Nanobody replacements against an archaeal thioredoxin family protein

The surface this nanobody covers on its target, a thioredoxin family protein from Archaea, runs from the N-terminus across β-strands and their adjoining loops to a helical edge. It mixes hydrophobic side chains with charged ones. Nothing here is measured: the structures are predictions, and each effect on binding is a judgment computed from them.

Target sequence: MPHVIEVFTAGCPLCRSTLGMVEIGKCASCLLIERDLAKPDVRVHRLARKYGIRAAPTIVVDGKIKVEGKPDFLWMCGDDFYARLEREFPLHPSRKALDQPESDLEL

Starting nanobody: QVQLQESGGGLVQAGGSLRLSCAASGSDVSDARMGWYRQAPGKQREFVAISYEDATNSAGSVKGRFTISRDNAKNTVYLQMNSLEPEDTAVYYCNVRLDDVDYWGQGTQVTVSA

The predicted pose of the binder on its target:
């Protein structure tokens, strides 16, 4: 179960610390890709707009998970870890009304 | 919608080589995550190799023997399998993830005889 882990960076100490922590904790088969926002790379900025990146570092996993800032937890290998990340840090947070028909709308 | 067609499987003796192909149709997959998985009888499907942009990786059990590559002009991903062992016998599946949707091929049989 390899994941594609994209770390959006802006050349800060927290960015370097986050990259190192993810590199150590991820499964050996996972891909870690740095997305440097300080460079004029059209693909990086297009992805940043697609994912709504508003802070550095920000970690995006499989286009489904978005963790803003350096995590206060260690990065791990395993399906349970990524299942928790998807529940706690969805890229597109569910609105309660959209996912739970009996829930009130907050518009 | 993406449709995937695997080919290149077959019977080979241990120590032999095969190249699997997976042709995608329905959408351009140049920016997609592409991969190969395999399933032996009585086992769960397991990861073999992944390609995303210029990055690739493979399972430890096949590292150094199997190489994933792609030809974006042909909308095709390959798996070069060298130094095949009987333990590599499985159905090999192509996977493409595009826009958060996983697409799977029907699989191609690889059988490695001792």
């Amino acid at each position: 179960m390899p994941h594609v882990i994209e770390v959006f960076t802006a050349g800060c100490p927290l960015c370097r610390s986050t990259l190192g922590m993810v590199e150590i904790g991820k499964c050996a088969s996972c891909l870690l890709i740095e997305r440097d926002l300080a460079k004029p790379d059209v693909r990086v900025h297009r992805l940043a707009r697609k994912y709504g990146i508003r802070a550095a570092p920000t970690i995006v996993v499989d286009g489904k998970i978005k963790v803003e800032g350096k995590p206060d937890f260690l990065w791990m290998c395993g399906d349970d870890f990524y299942a928790r990340l998807e529940r706690e840090f969805p890229l597109h947070p569910s609105r309660k009304a959209l996912d739970q028909p009996e829930s009130d709308l907050e518009l | 919608q993406v449709q995937l067609q695997e080919s290149g499987g077959g019977l080979v003796q241990a120590g032999g080589s095969l190249r699997l192909s997976c042709a995608a149709s329905g959408s351009d997959v140049s920016d997609a995550r592409m991969g190969w998985y395999r399933q032996a009888p009585g086992k769960q499907r397991e990861f073999v190799a992944i390609s995303y942009e210029d990055a690739t990786n493979s399972a430890g059990s096949v590292k150094g023997r199997f190489t994933i590559s792609r030809d974006n002009a042909k909308n095709t991903v390959y798996l070069q399998m060298n130094s095949l062992e009987p333990e590599d016998t499985a159905v090999y599946y192509c996977n493409v993830r595009l826009d958060d949707v996983d697409y799977w091929g029907q699989g191609t049989q690889v059988t490695v005889s001792a």

Residues are numbered sequentially along each chain, not by an antibody scheme. Every replacement is in the nanobody, and each mutant is made from, and compared with, the best design so far.

1. What does R33I do in CDR1? It is predicted to be neutral, and Arg33 stays. The arginine lies against the target's Val4 and forms a salt bridge with Asp62. Isoleucine keeps the Val4 contact and gives up the bridge, while the nanobody's Tyr37 gains a contact with the target's Pro2, which may offset the loss.

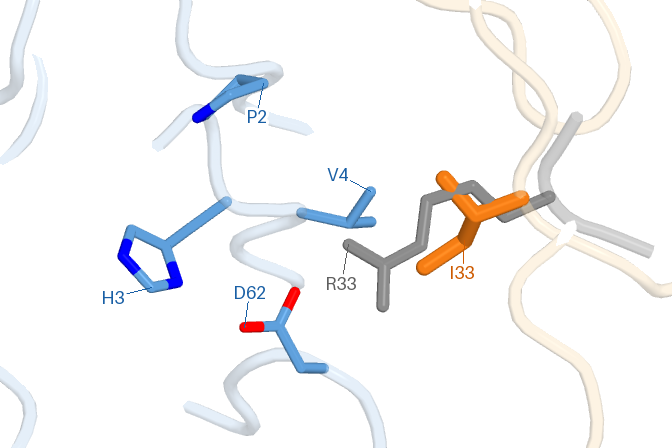
R33I near the target's Pro2, Val4 and Asp62, with the old side chain in gray, the new one in orange and target residues in blue. Here and below, any dashes link polar atoms that lie close in one sampled model; a bond that most other predictions lack is treated as absent in the text.

2. How does I50L fare in CDR2? It is expected to reduce affinity, so Ile50 remains. Isoleucine touches both Pro2 and Leu31 of the target, whereas leucine reaches only Leu31. The two side chains are equal in size but branch differently, which suggests that shape matters on this hydrophobic patch.

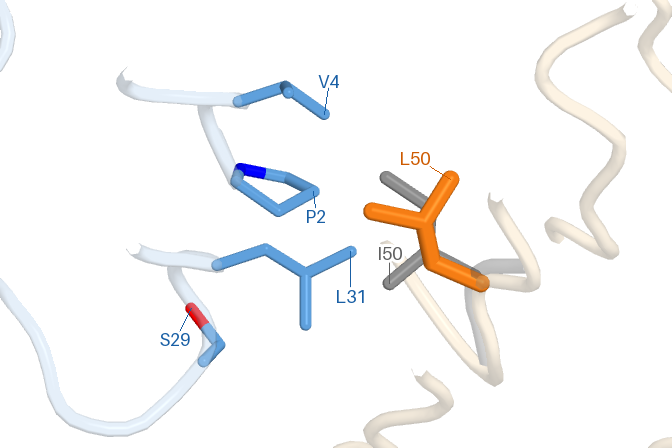
I50L with the target's Pro2, Val4, Ser29 and Leu31.

3. What happens with I50F+Y52N, both in CDR2? The pair is predicted to weaken binding greatly and is dropped. Ile50 normally rests on the target's Pro2 and Leu31, and Tyr52 on Val4 and Ile33, but the mutant cannot be placed reliably on the target. Phenylalanine may crowd the first patch, or polar asparagine may cover the second poorly; their effects cannot be separated.

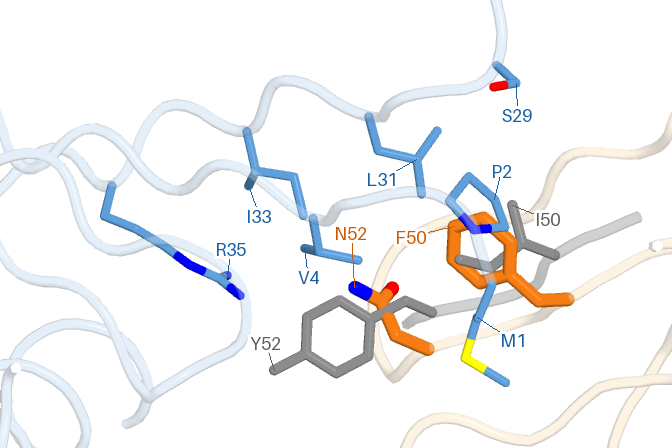
I50F+Y52N with the target's Pro2, Val4, Leu31 and Ile33.

4. And E53K+R97F, in CDR2 and CDR3? The calculation strongly disfavors this mutant, and neither replacement is kept. Glu53 forms salt bridges with the target's Arg35 and Arg43, while Arg97 sits near the like-charged Lys64 of the target. No dependable binding arrangement emerges for the mutant. A lysine facing arginines is a plausible cause, though a contribution from Phe97 cannot be excluded.

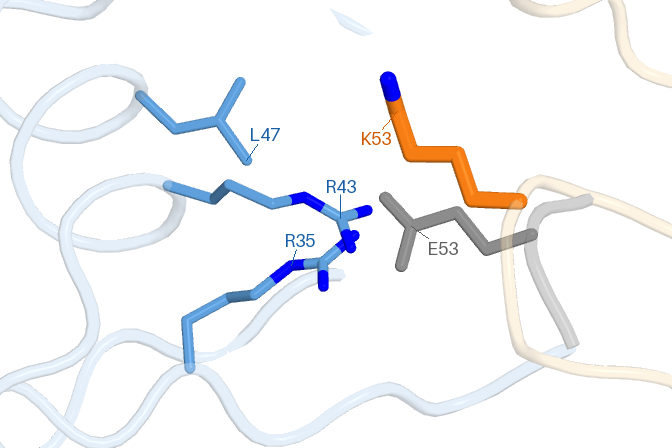
E53K with the target's Arg35, Arg43 and Leu47.

5. What comes of E53W+D54E in CDR2? It is predicted to strengthen binding and becomes the best design so far. Tryptophan gives up the glutamate's salt bridges and instead lies against the target's Arg35, Arg43, Val44 and Leu47. Its broad ring suits both flat guanidinium groups and hydrophobic side chains. Position 54 has no lasting target contact before or after, so the contacts point to Trp53, although it is not tested alone.

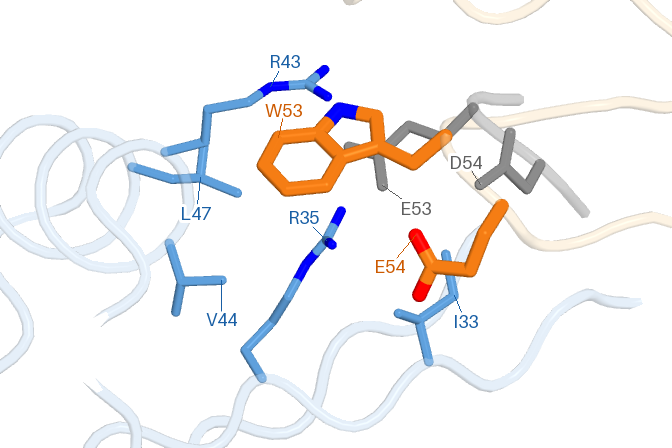
E53W+D54E with the target's Arg35, Arg43, Val44 and Leu47.

6. Does W53D+N95M, in CDR2 and CDR3, make a difference? Affinity is expected to stay about the same, so Trp53 and Asn95 remain. Aspartate trades the ring's reach to the target's Val44 and Leu47 for salt bridges with Arg35 and Arg43. Met95 touches the target's Met1, where asparagine had no regular contact, and the nanobody's Arg33 now meets Met1 too. These gains may balance the lost ring.

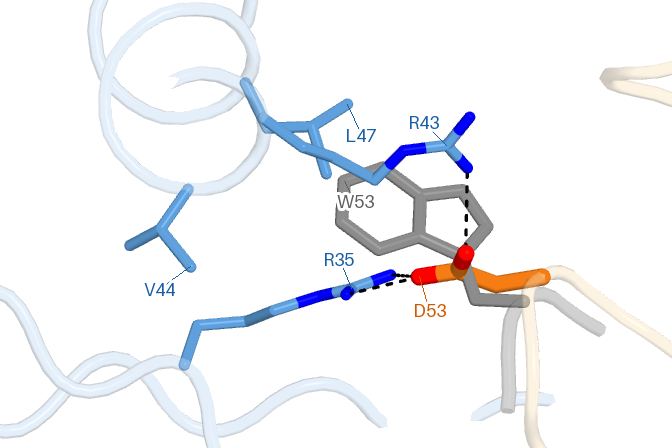
W53D with the target's Arg35, Arg43, Val44 and Leu47.

7. What about T56H+N57E, further along CDR2? This pair is predicted to be highly deleterious and is discarded. Asn57 hydrogen-bonds to the target backbone at Ala28, Ser29 and Cys30 and leans on Ser29 and Leu31. Glutamate retains only a contact with Ser29, while threonine and histidine at 56 both just graze Leu31. The lost hydrogen bonds are the likelier cause, since a carboxylate cannot donate them as an amide does.

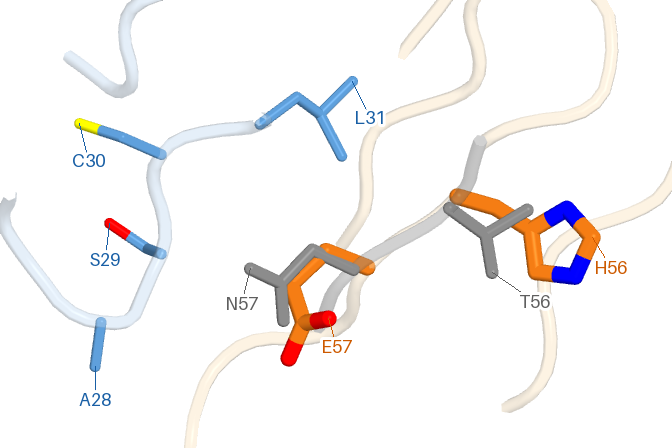
T56H+N57E with the target's Ala28, Ser29, Cys30 and Leu31.

8. How does I50V compare in CDR2? It is disfavored by the calculation, and isoleucine stays. Valine still touches the target's Pro2 and Leu31, and the nanobody's Arg33 even gains a hydrogen bond to the Pro2 backbone, so the contacts do not explain the result. Perhaps valine, one carbon smaller, fills the space less snugly.

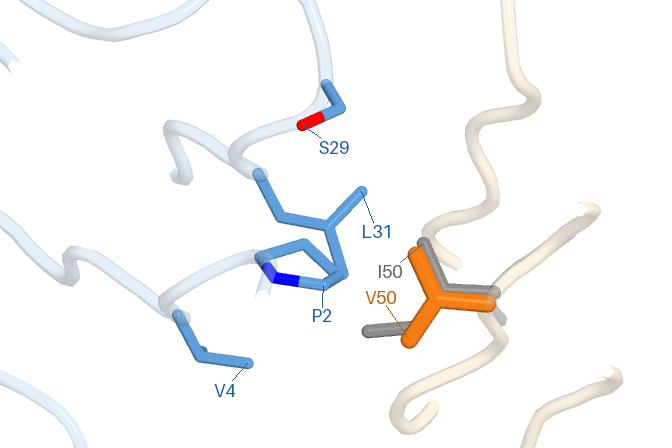
I50V with the target's Pro2, Val4, Ser29 and Leu31.

9. What does R33N+Y52I do across CDR1 and CDR2? A steep fall in affinity is expected, and the pair is set aside. Arg33 bridges to the target's Asp62, Tyr52 covers Glu6 and Ile33, and both touch Val4. The mutant's position on the target is too uncertain to give new contacts. Shrinking both side chains may leave Val4 poorly covered, but neither can be singled out.

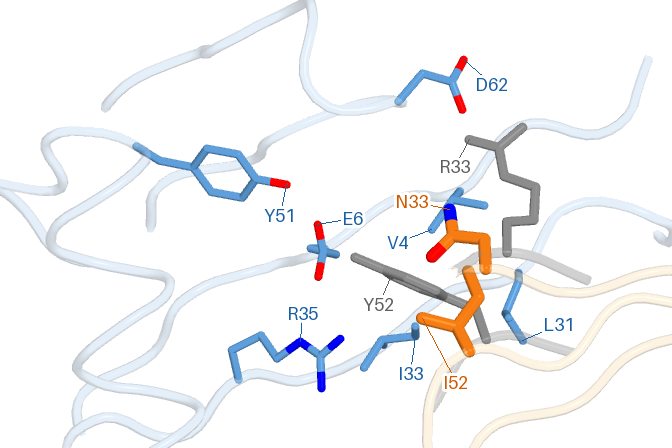
R33N+Y52I with the target's Val4, Glu6, Ile33 and Asp62.

10. What is the effect of N57I in CDR2? Binding is predicted to weaken sharply, so Asn57 is retained. No trustworthy complex is modelled, but an isoleucine side chain cannot make the asparagine's hydrogen bonds to the target's Ala28, Ser29 and Cys30. Together with the Glu57 mutant, this suggests that the loop backbone needs an amide partner.

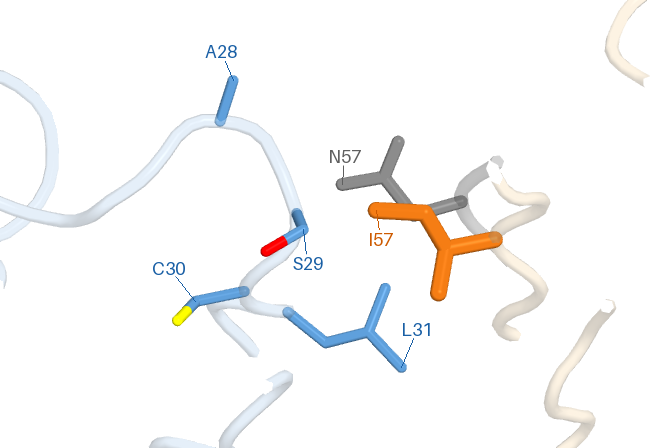
N57I with the target's Ala28, Ser29, Cys30 and Leu31.

11. How does R33F fare in CDR1? It is strongly disfavored by the calculation and is not kept. The arginine's contacts with the target's Val4 and Asp62 give way to an unresolved binding arrangement. Isoleucine also lacks the salt bridge yet is tolerated in the starting design, so the ring's rigid bulk is a likelier problem than the missing charge.

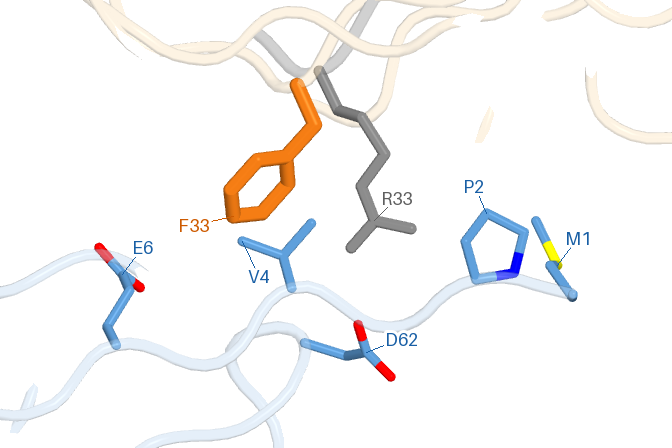
R33F with the target's Pro2, Val4, Glu6 and Asp62.

12. What follows from D31W in CDR1? This replacement is predicted to be deleterious, and Asp31 stays. The aspartate forms a salt bridge with the target's Arg43, which tryptophan only brushes. A charge pair is apparently exchanged for very little packing.

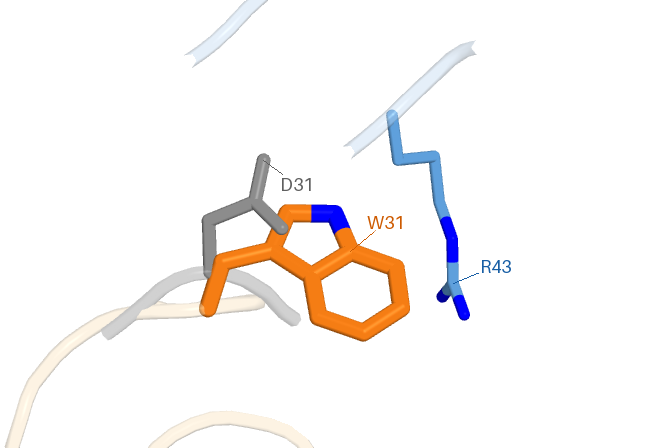
D31W with the target's Arg43.

13. What about E54K+D102E, in CDR2 and CDR3? The mutant is expected to reduce affinity and is left behind. Neither position holds a persistent target contact before or after, so direct contacts offer no explanation. Lys54 may be unwelcome near the target's arginine-rich patch, but Glu102 could also contribute.

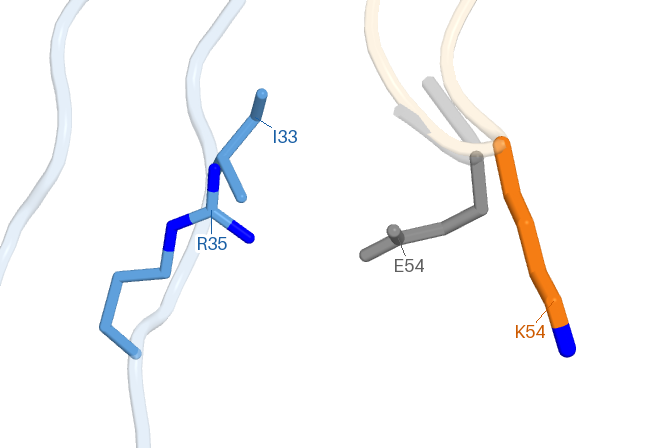
E54K with the target's Ile33 and Arg35.

14. What does D100N do in CDR3? It is expected to enhance affinity, and the mutant becomes the best design so far. Aspartate only skims the target's Asp62 and Lys64, whereas asparagine settles against Lys64. The two are nearly the same size, so the benefit may come from removing a negative charge near Asp62.

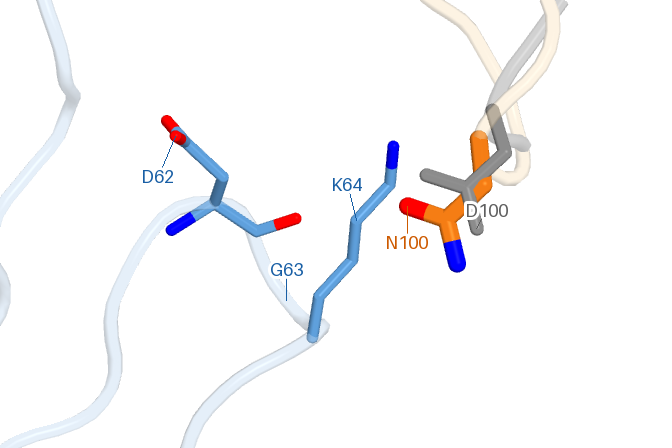
D100N with the target's Asp62, Gly63 and Lys64.

15. How does Y52R turn out in CDR2? It is predicted to weaken binding severely, and Tyr52 remains. The tyrosine lies over the target's Val4, Glu6 and Ile33, while the arginine mutant has no reliable modelled position. A charged group probably sits poorly over valine and isoleucine, even with Glu6 nearby.

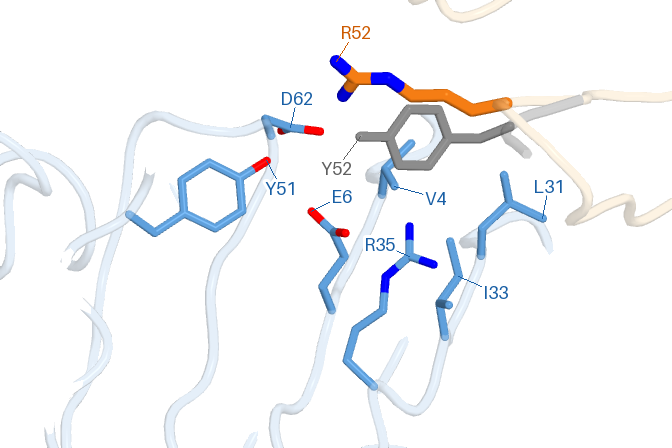
Y52R with the target's Val4, Glu6, Ile33 and Arg35.

16. And Y52V, at the same position? Little change in affinity is expected, so tyrosine is retained. Valine keeps the target's Val4 and Ile33 and exchanges Glu6 for Leu31. Meanwhile the nanobody's Ile50 loses touch with Leu31, and its Asp31 switches salt-bridge partner from Arg43 to Arg46. Hydrophobic cover seems to matter more than the ring itself, and the poor prediction for R33N+Y52I may reflect its Asn33 or isoleucine's particular shape.

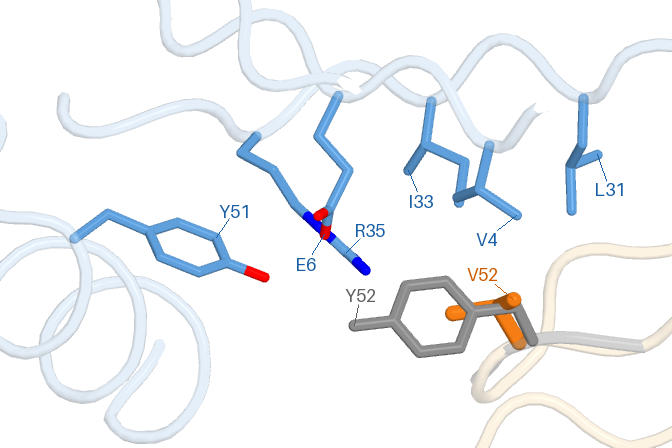
Y52V with the target's Val4, Glu6, Leu31 and Ile33.

17. What comes of R97Y in CDR3? It is predicted to be beneficial and is adopted. Arginine holds a positive charge close to the target's Lys64, whereas tyrosine rests against Asp62 and hydrogen-bonds to its backbone. Relief of the repulsion and the new contacts probably both help, even though the nanobody's Asn100 no longer lies against Lys64.

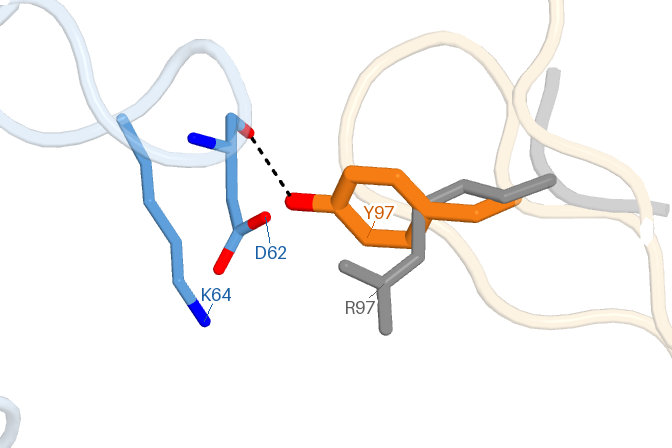
R97Y with the target's Asp62 and Lys64.

The best design overall carries E53W+D54E+R97Y+D100N. It is predicted to bind much more strongly than the starting nanobody, and its interface is modelled with confidence.

Final nanobody: QVQLQESGGGLVQAGGSLRLSCAASGSDVSDARMGWYRQAPGKQREFVAISYWEATNSAGSVKGRFTISRDNAKNTVYLQMNSLEPEDTAVYYCNVYLDNVDYWGQGTQVTVSA

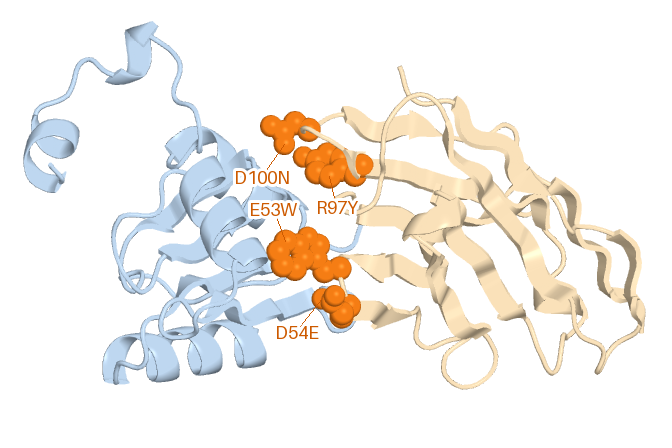
The whole final complex, with the target in pale blue, the nanobody in pale orange and the side chains that differ from the start as orange spheres.

What does this target want from a binder? The predictions favor close-fitting hydrophobic cover over its Pro2, Val4, Leu31 and Ile33, with isoleucine at nanobody position 50 and tyrosine or valine at 52. They favor Asn57 for hydrogen bonds to the target backbone from Ala28 to Cys30. Arginine suits position 33, between the target's Val4 and Asp62, though isoleucine is tolerated.

At the target's Arg35 and Arg43, the calculations favor Trp53 together with Glu54, with the ring extending to Val44 and Leu47; Asp53 does about as well when accompanied by Met95. In the final model, the nanobody's Asp31 and Glu54 both form salt bridges with Arg43. Near the target's Asp62 and Lys64, the uncharged polar residues Tyr97 and Asn100 are preferred.

The predictions argue against leucine or valine at 50, phenylalanine at 33, tryptophan at 31, arginine at 52 or 97, and losing the amide at 57. Lysine at 53 or 54 also looks best avoided, although each appears only alongside another replacement.